# Nanobody substitutions against a CheW-like protein

The target is a CheW-like domain-containing protein from Deferribacter.

Target sequence: MFLFYIKNISFAIGLKSIVFTKNLVKISKYPGLRPPLLTFYFYDEKVIPIYNLGYFFNENSLEFKDLIFIGNEEKTIALVADDMDVADNYEYVKCDDVSNLSFIEKNKLLVFNGRKHLIIDENKLLNAKELHIKG

Starting nanobody, numbered sequentially: QVQLVESGGGLVQPGGSLRLSCAASGFTFSDYGMSWVRQAPGEGFEWVSSILSNGITVDGDSAKGRFTTSRDDAKNTLYLQMSNLQPEDTGVYYCATGRGLIRPSGIDSWGQGTQVTVSS

Folding the sequences together gives this model.
């Protein structure tokens, strides 16, 4: 599992969802964009939207250490993070009503190093209405 | 006891290539993810790449497009193929494993490192 963090909020996503990562990027919010959309990354003639998932948890910092590129051949988005890790060994804990977000697993959390992580479904994330993603 | 021994470092000109190896012993290598981490002189540690026990890789910014991480479970060996090396790639390269694979605090075992120097 790939793990990433925004302040005290912990996320997990399947490692196959990661296209690549980029470190120490200065992010300036582009005027007029609707949160959680911050700005865009221009790569290989593509325009990749950058989101701050912390917005859904009232974390609106613009200071991040990492960009995490998530997707596949059809769609790629980028997420900001304060920190990241990769774990080969972890546990699941069954929980009810973990989050109202459409792209978060509803019935379980990932436990790693004593921390509970919200589990992201890549396909639901790439089509999430909360991100205002267009097909 | 876990032992990790890096080799293959050296002096190379900019644009050159190196292949690093890490010989692992004292644990079931095929069951664990592995990482490459580097440290430039006077700098903190920088994660380079990780490879899971199932062979899936994830690359840091410095590795993207230039470095390839692989493993040979039959030989208990981790590899880093580096190409198009630049002076900023100079540092000590460490083979590592642990509970986490990116953050130094999650890494349980380190090798002694191998020096890579990129200089014209």
């Amino acid at each position: 599992m790939f793990l990433f963090y925004i302040k005290n909020i912990s996320f997990a996503i399947g490692l196959k969802s990661i296209v690549f990562t980029k470190n120490l990027v200065k992010i300036s919010k582009y005027p007029g964009l609707r949160p959680p959309l911050l700005t865009f990354y221009f790569y290989d003639e593509k325009v990749i939207p950058i989101y701050n998932l912390g917005y859904f948890f009232n974390e609106n910092s613009l200071e991040f250490k990492d960009l995490i590129f998530i997707g596949n051949e059809e769609k790629t988005i980028a997420l900001v993070a304060d920190d990241m890790d990769v774990a080969d060994n972890y546990e699941y804990v069954k929980c009810d009503d973990v989050s109202n977000l459409s792209f978060i697993e509803k019935n379980k959390l990932l436990v790693f190093n004593g921390r509970k992580h919200l589990i992201i479904d890549e396909n639901k994330l790439l089509n999430a209405k909360e991100l205002h993603i267009k097909g | 006891q876990v032992q990790l021994v890096e080799s293959g470092g050296g002096l190379v000109q900019p644009g050159g290539s190196l292949r690093l190896s890490c010989a692992a012993s004292g644990f079931t290598f095929s069951d664990y993810g592995m990482s490459w981490v580097r440290q430039a002189p006077g700098e903190g540690f920088e994660w380079v790449s990780s490879i899971l026990s199932n062979g899936i890789t994830v690359d840091g910014d410095s590795a993207k497009g230039r470095f390839t991480t692989s493993r040979d479970d039959a030989k208990n060996t981790l590899y880093l193929q580096m190409s198009n090396l630049q002076p900023e790639d100079t540092g000590v390269y460490y083979c590592a494993t642990g509970r986490g694979l990116i953050r130094p605090s999650g890494i349980d075992s380190w090798g002694q490192g191998t020096q890579v120097t990129v200089s014209s």

None of these binders was made or tested, so all structures and binding effects are predictions.

## The loops around target residues 83 to 88

The first mutant was G33W+G100V. The backbone of G33, in CDR1, hydrogen-bonded to target D88, while G100, in CDR3, grazed target D85, V86 and F112. Predicted binding was sharply reduced, and the starting design was kept. No reliable binding mode emerged, perhaps because one or both glycines left no room for a side chain.

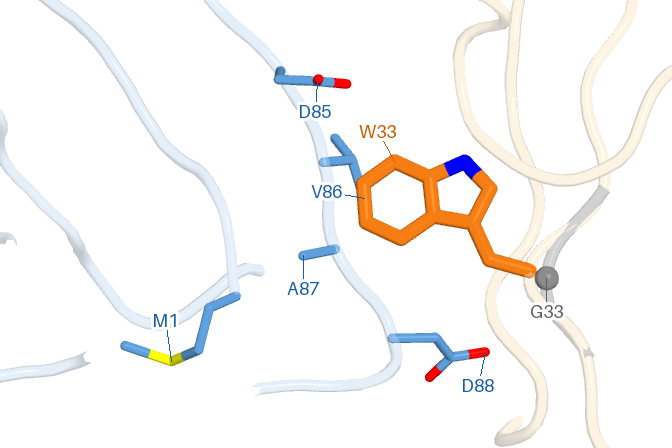
G33W overlaid on the earlier pose near target D85 to D88, with the old residue gray, the new one orange and the target blue. The close-ups each come from a single predicted structure, whose polar contacts are dashed; the text follows the consensus of the predictions, so the two can differ.

In L52K+I102V, CDR2's L52 had rested against target L15, V86 and D88, and CDR3's I102 against target M84, D85 and V86. The mutant came out far behind in the prediction and could not be placed confidently. Charge beside a hydrophobic patch, or a shorter side chain at 102, could have been responsible.

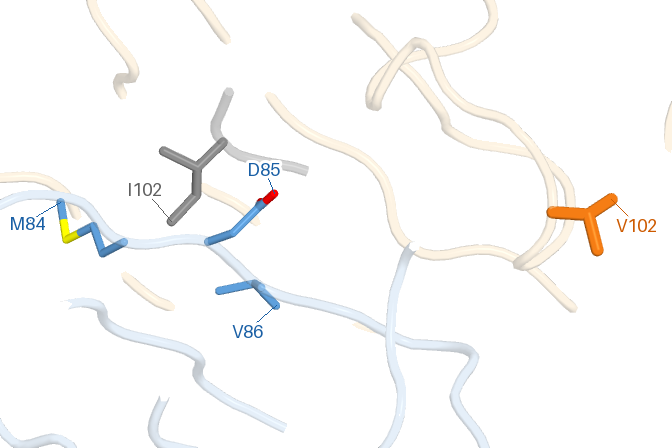
I102V overlaid on the earlier pose beside target M84, D85 and V86.

S53K+G100F replaced a CDR2 serine that hydrogen-bonded to target D88 through both backbone and side chain, along with the lightly touching G100. It was predicted to weaken binding greatly, leaving the complex uncertain. Lysine complements aspartate in charge but may not reproduce serine's short-range bond, and phenylalanine may have crowded CDR3.

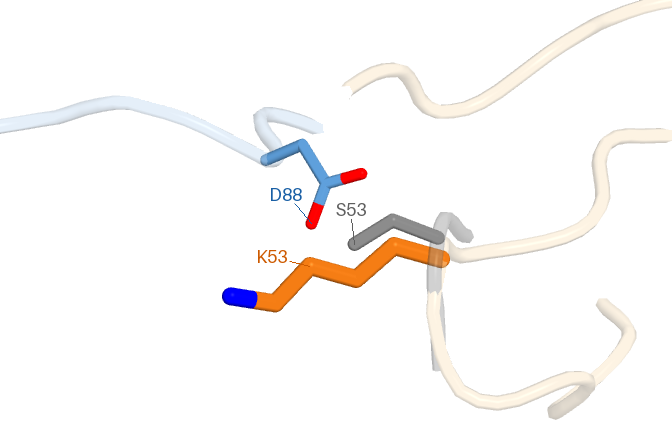
S53K overlaid on the earlier pose beside target D88.

G33S+R103S altered the glycine bonded to target D88 and a CDR3 arginine that lay against target D83 and D85, forming a salt bridge with D83. Predicted binding was again much reduced, with no dependable pose. Serine may have been too large at 33 or too small to cover the target at 103.

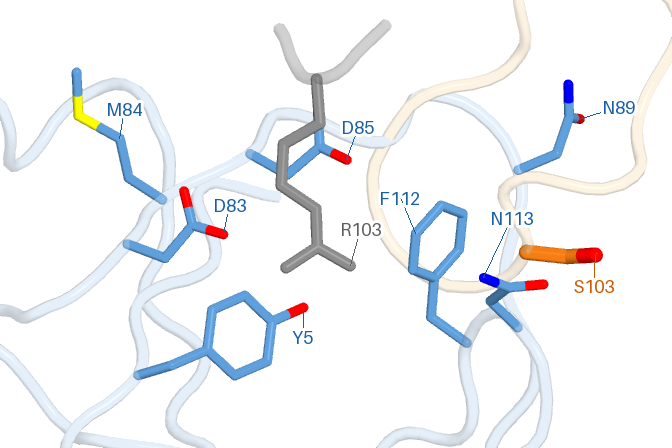
R103S overlaid on the earlier pose near target D83, M84 and D85.

Next came I56D+R103L. I56, in CDR2, had leaned on target L15 and K16, and R103, besides its salt bridge, had sat near the positively charged target R115. This pair was predicted to boost binding greatly and became the best design so far. L103 still lay against target D83 and D85, while D56 only brushed target L15 and K16. Relief of repulsion from R115 may have outweighed the lost salt bridge, and an acid near K16 may have helped, but neither substitution was tried alone.

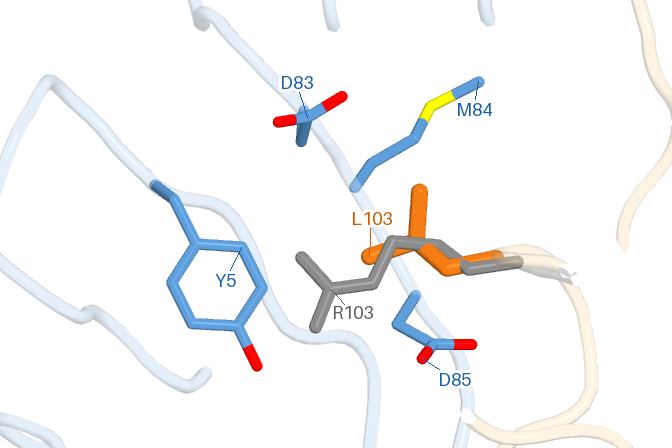
R103L beside target Y5, D83, M84 and D85.

## CDR3 and its neighbors along the target strand

On this new background, R99P+L101R changed two CDR3 residues. R99 had contacted target F112, while L101 had rested on target V86 and made backbone hydrogen bonds to target D85 and V86. The mutant was expected to reduce affinity severely, and no convincing complex formed. Proline may have distorted the loop, or arginine may have suited the nonpolar V86 poorly.

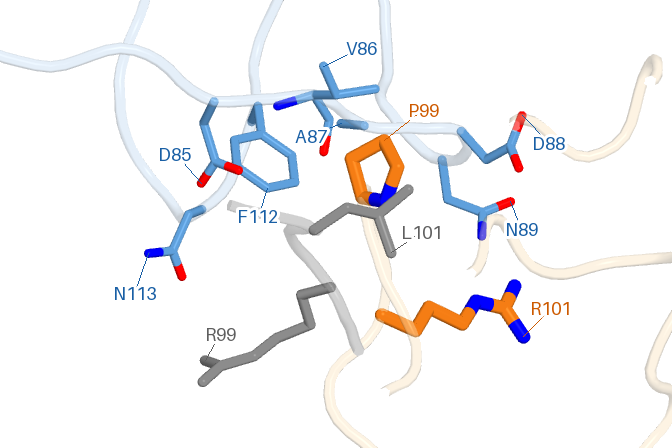
R99P and L101R overlaid on the earlier pose near target D85, V86 and F112.

Y32H+I102L involved a CDR1 tyrosine that skimmed target D88 and the isoleucine lying across target M84 to V86. It came out behind in the prediction and was dropped. H32 and L102 kept their predecessors' contacts, including the backbone bond from 102 to target D85, but binder L52 lost touch with target V86, and binder D61 with target N23. A change in shape may have shifted the nanobody, though the local contacts did not explain the loss.

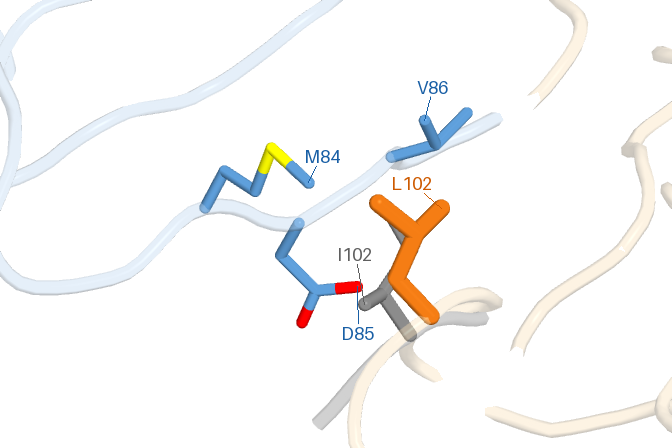
I102L beside target M84, D85 and V86.

D56F+L101G replaced the aspartate near target L15 and K16 and the leucine on target V86. Predicted binding fell steeply, with no trustworthy pose. Glycine can still make backbone hydrogen bonds, but it offers no side chain to cover V86 and may have loosened the loop. Losing the charge at 56 could also have mattered.

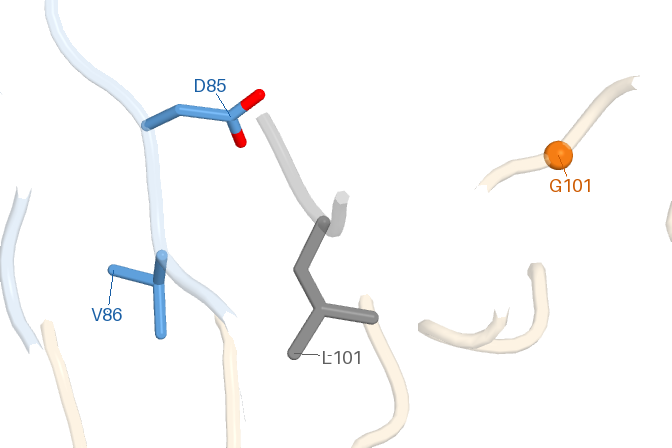
L101G overlaid on the earlier pose beside target D85 and V86.

In D31S+G100D, CDR1's D31 had no consistent target contact, and G100 only a faint one around target D85. The pair was predicted to diminish binding greatly, and the pose was unresolved. Aspartate might have been repelled by D85. However, valine and phenylalanine at 100 had also accompanied large losses, so a need for glycine's small size or flexibility was the simpler inference.

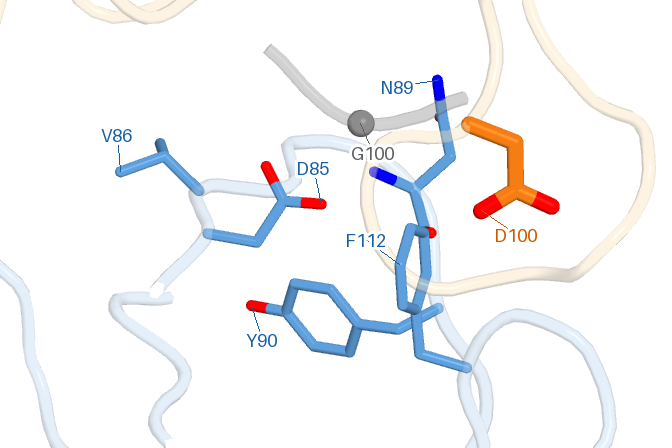
G100D overlaid on the earlier pose near target D85, V86 and F112.

L101M+L103Y exchanged the leucines lying on target V86 and on target D83 and D85. This mutant finished far behind in the prediction, without a credible binding mode. Both replacements retained much nonpolar surface, suggesting that shape mattered at one or both sites.

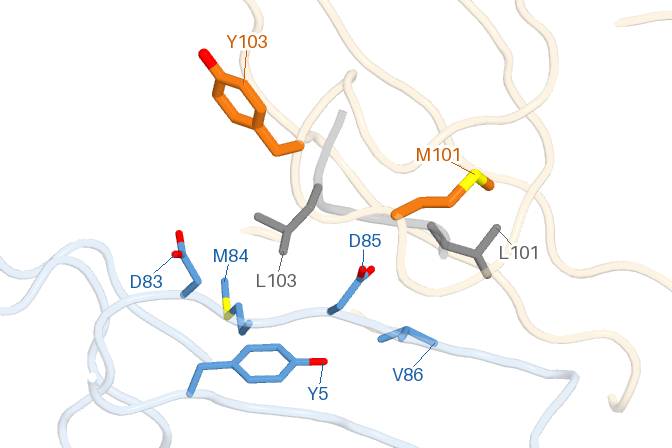
L103Y and L101M overlaid on the earlier pose along target D83 to V86.

## The patch around target L15 and the adjoining strand

D31W+V58I changed the non-contacting D31 and a CDR2 valine that sat against target F2 and L15. Predicted binding was improved, making this the best design so far. I58 kept both partners and also reached target I18, while W31 just grazed target N89. Elsewhere, binder L103 gained contact with target M84, and binder K64 lost its hydrogen bond to target Y43. Isoleucine's extra carbon plausibly filled the hydrophobic patch better, although W31 may have contributed.

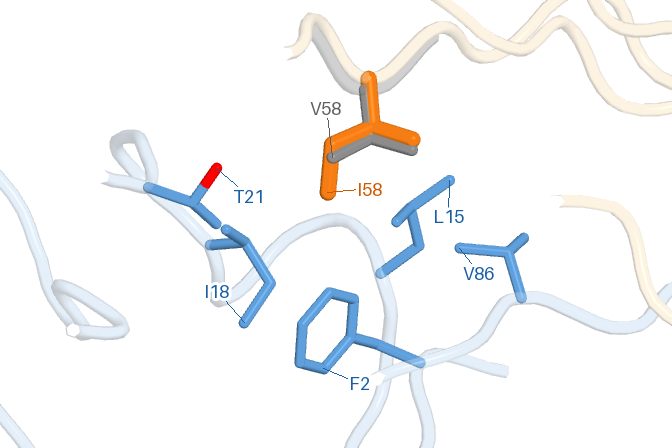
V58I among target F2, L15 and I18.

With those substitutions retained, S53G+I102S shortened the serine bonded to target D88 and the isoleucine covering target M84 to V86. It was predicted to weaken binding substantially, and its placement was uncertain. Removing a hydrogen-bonding hydroxyl and a nonpolar contact together probably left too little support.

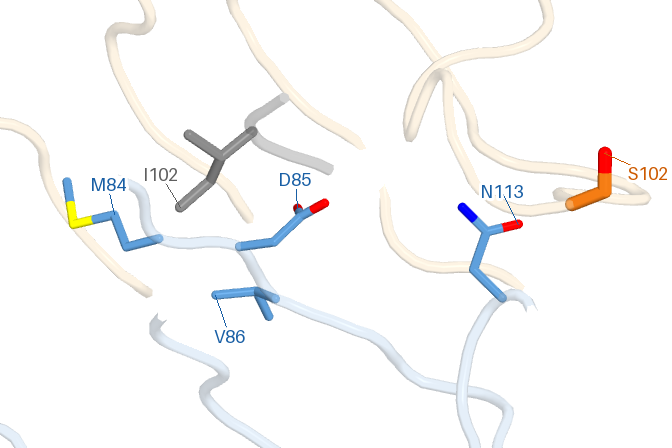
I102S overlaid on the earlier pose beside target M84, D85 and V86.

L52P+L103N replaced the leucine touching target L15, V86 and D88 and the one now spanning target D83 to D85, with a backbone bond to D85. Predicted binding was greatly reduced, and no clear pose was found. Proline could have bent CDR2, while asparagine, though near leucine in size, is polar and may have suited M84 less well.

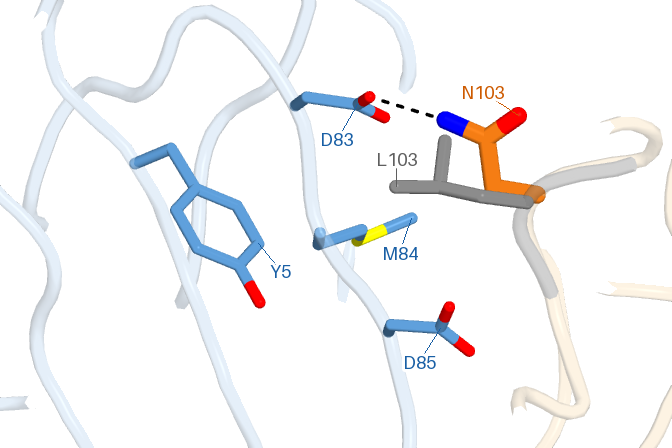
L103N beside target Y5, D83, M84 and D85.

G33F+L103I revisited the glycine bonded to target D88 and the leucine over target D83 to D85. The prediction put it far behind, with no settled complex. Every replacement of G33 had now accompanied a large loss, consistent with tight space there, so isoleucine at 103 could not be judged separately.

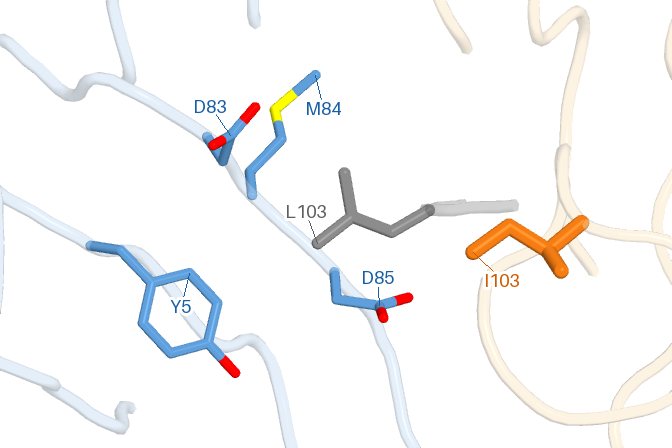
L103I overlaid on the earlier pose near target D83, M84 and D85.

L52W+L101F put aromatic rings in place of two leucines that both contacted target V86. The mutant was expected to reduce affinity markedly and yielded no reliable pose. The rings may have been too bulky, although the varied replacements tried at both positions pointed more broadly to a preference for leucine's shape.

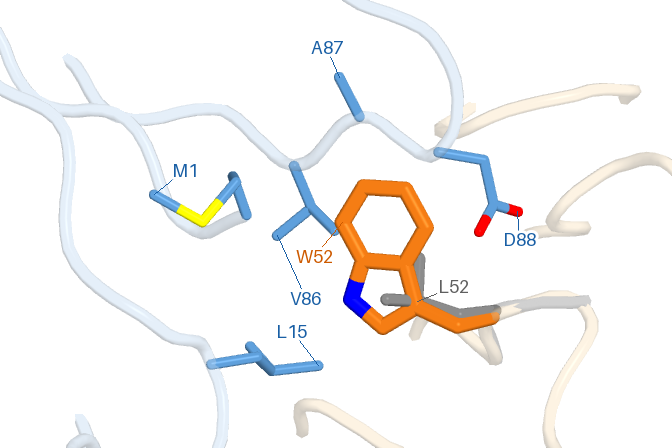
L52W overlaid on the earlier pose near target L15, V86 and D88.

## The whole interface

The best design overall carried D31W+I56D+V58I+R103L and came out far ahead of the start in the prediction. Its interface was modelled with confidence, and D56 now formed a salt bridge with target K16.

Final sequence: QVQLVESGGGLVQPGGSLRLSCAASGFTFSWYGMSWVRQAPGEGFEWVSSILSNGDTIDGDSAKGRFTTSRDDAKNTLYLQMSNLQPEDTGVYYCATGRGLILPSGIDSWGQGTQVTVSS

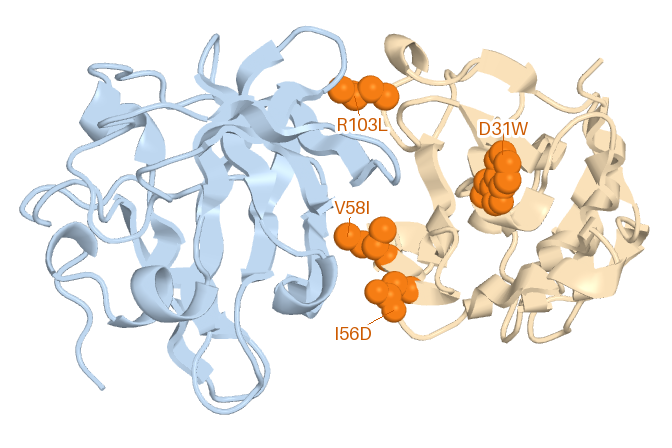
The final complex, with the target pale blue, the binder pale orange and the substituted side chains as orange spheres.

The predictions favor a binder that grips the target's D83 to V86 strand through backbone hydrogen bonds and aliphatic side chains, here L101, I102 and L103. Target D88 is held by binder S53 and the backbone of G33. The hydrophobic patch of target F2, L15, I18 and V86 suits binder L52 and I58. Around these, binder D56 and D61 pair with target K16 and K22, while binder W47, K64 and R99 cover target M84, F20 and F112, respectively.

Because substitutions always came in pairs, single-position preferences remain inferences. The predictions favor keeping glycine at binder positions 33 and 100, serine at 53, leucine at 52 and 101, and isoleucine at 102. They argue against putting charge or aromatic bulk in place of those leucines, trimming side chains that cover the strand, and possibly placing positive charge near target R115.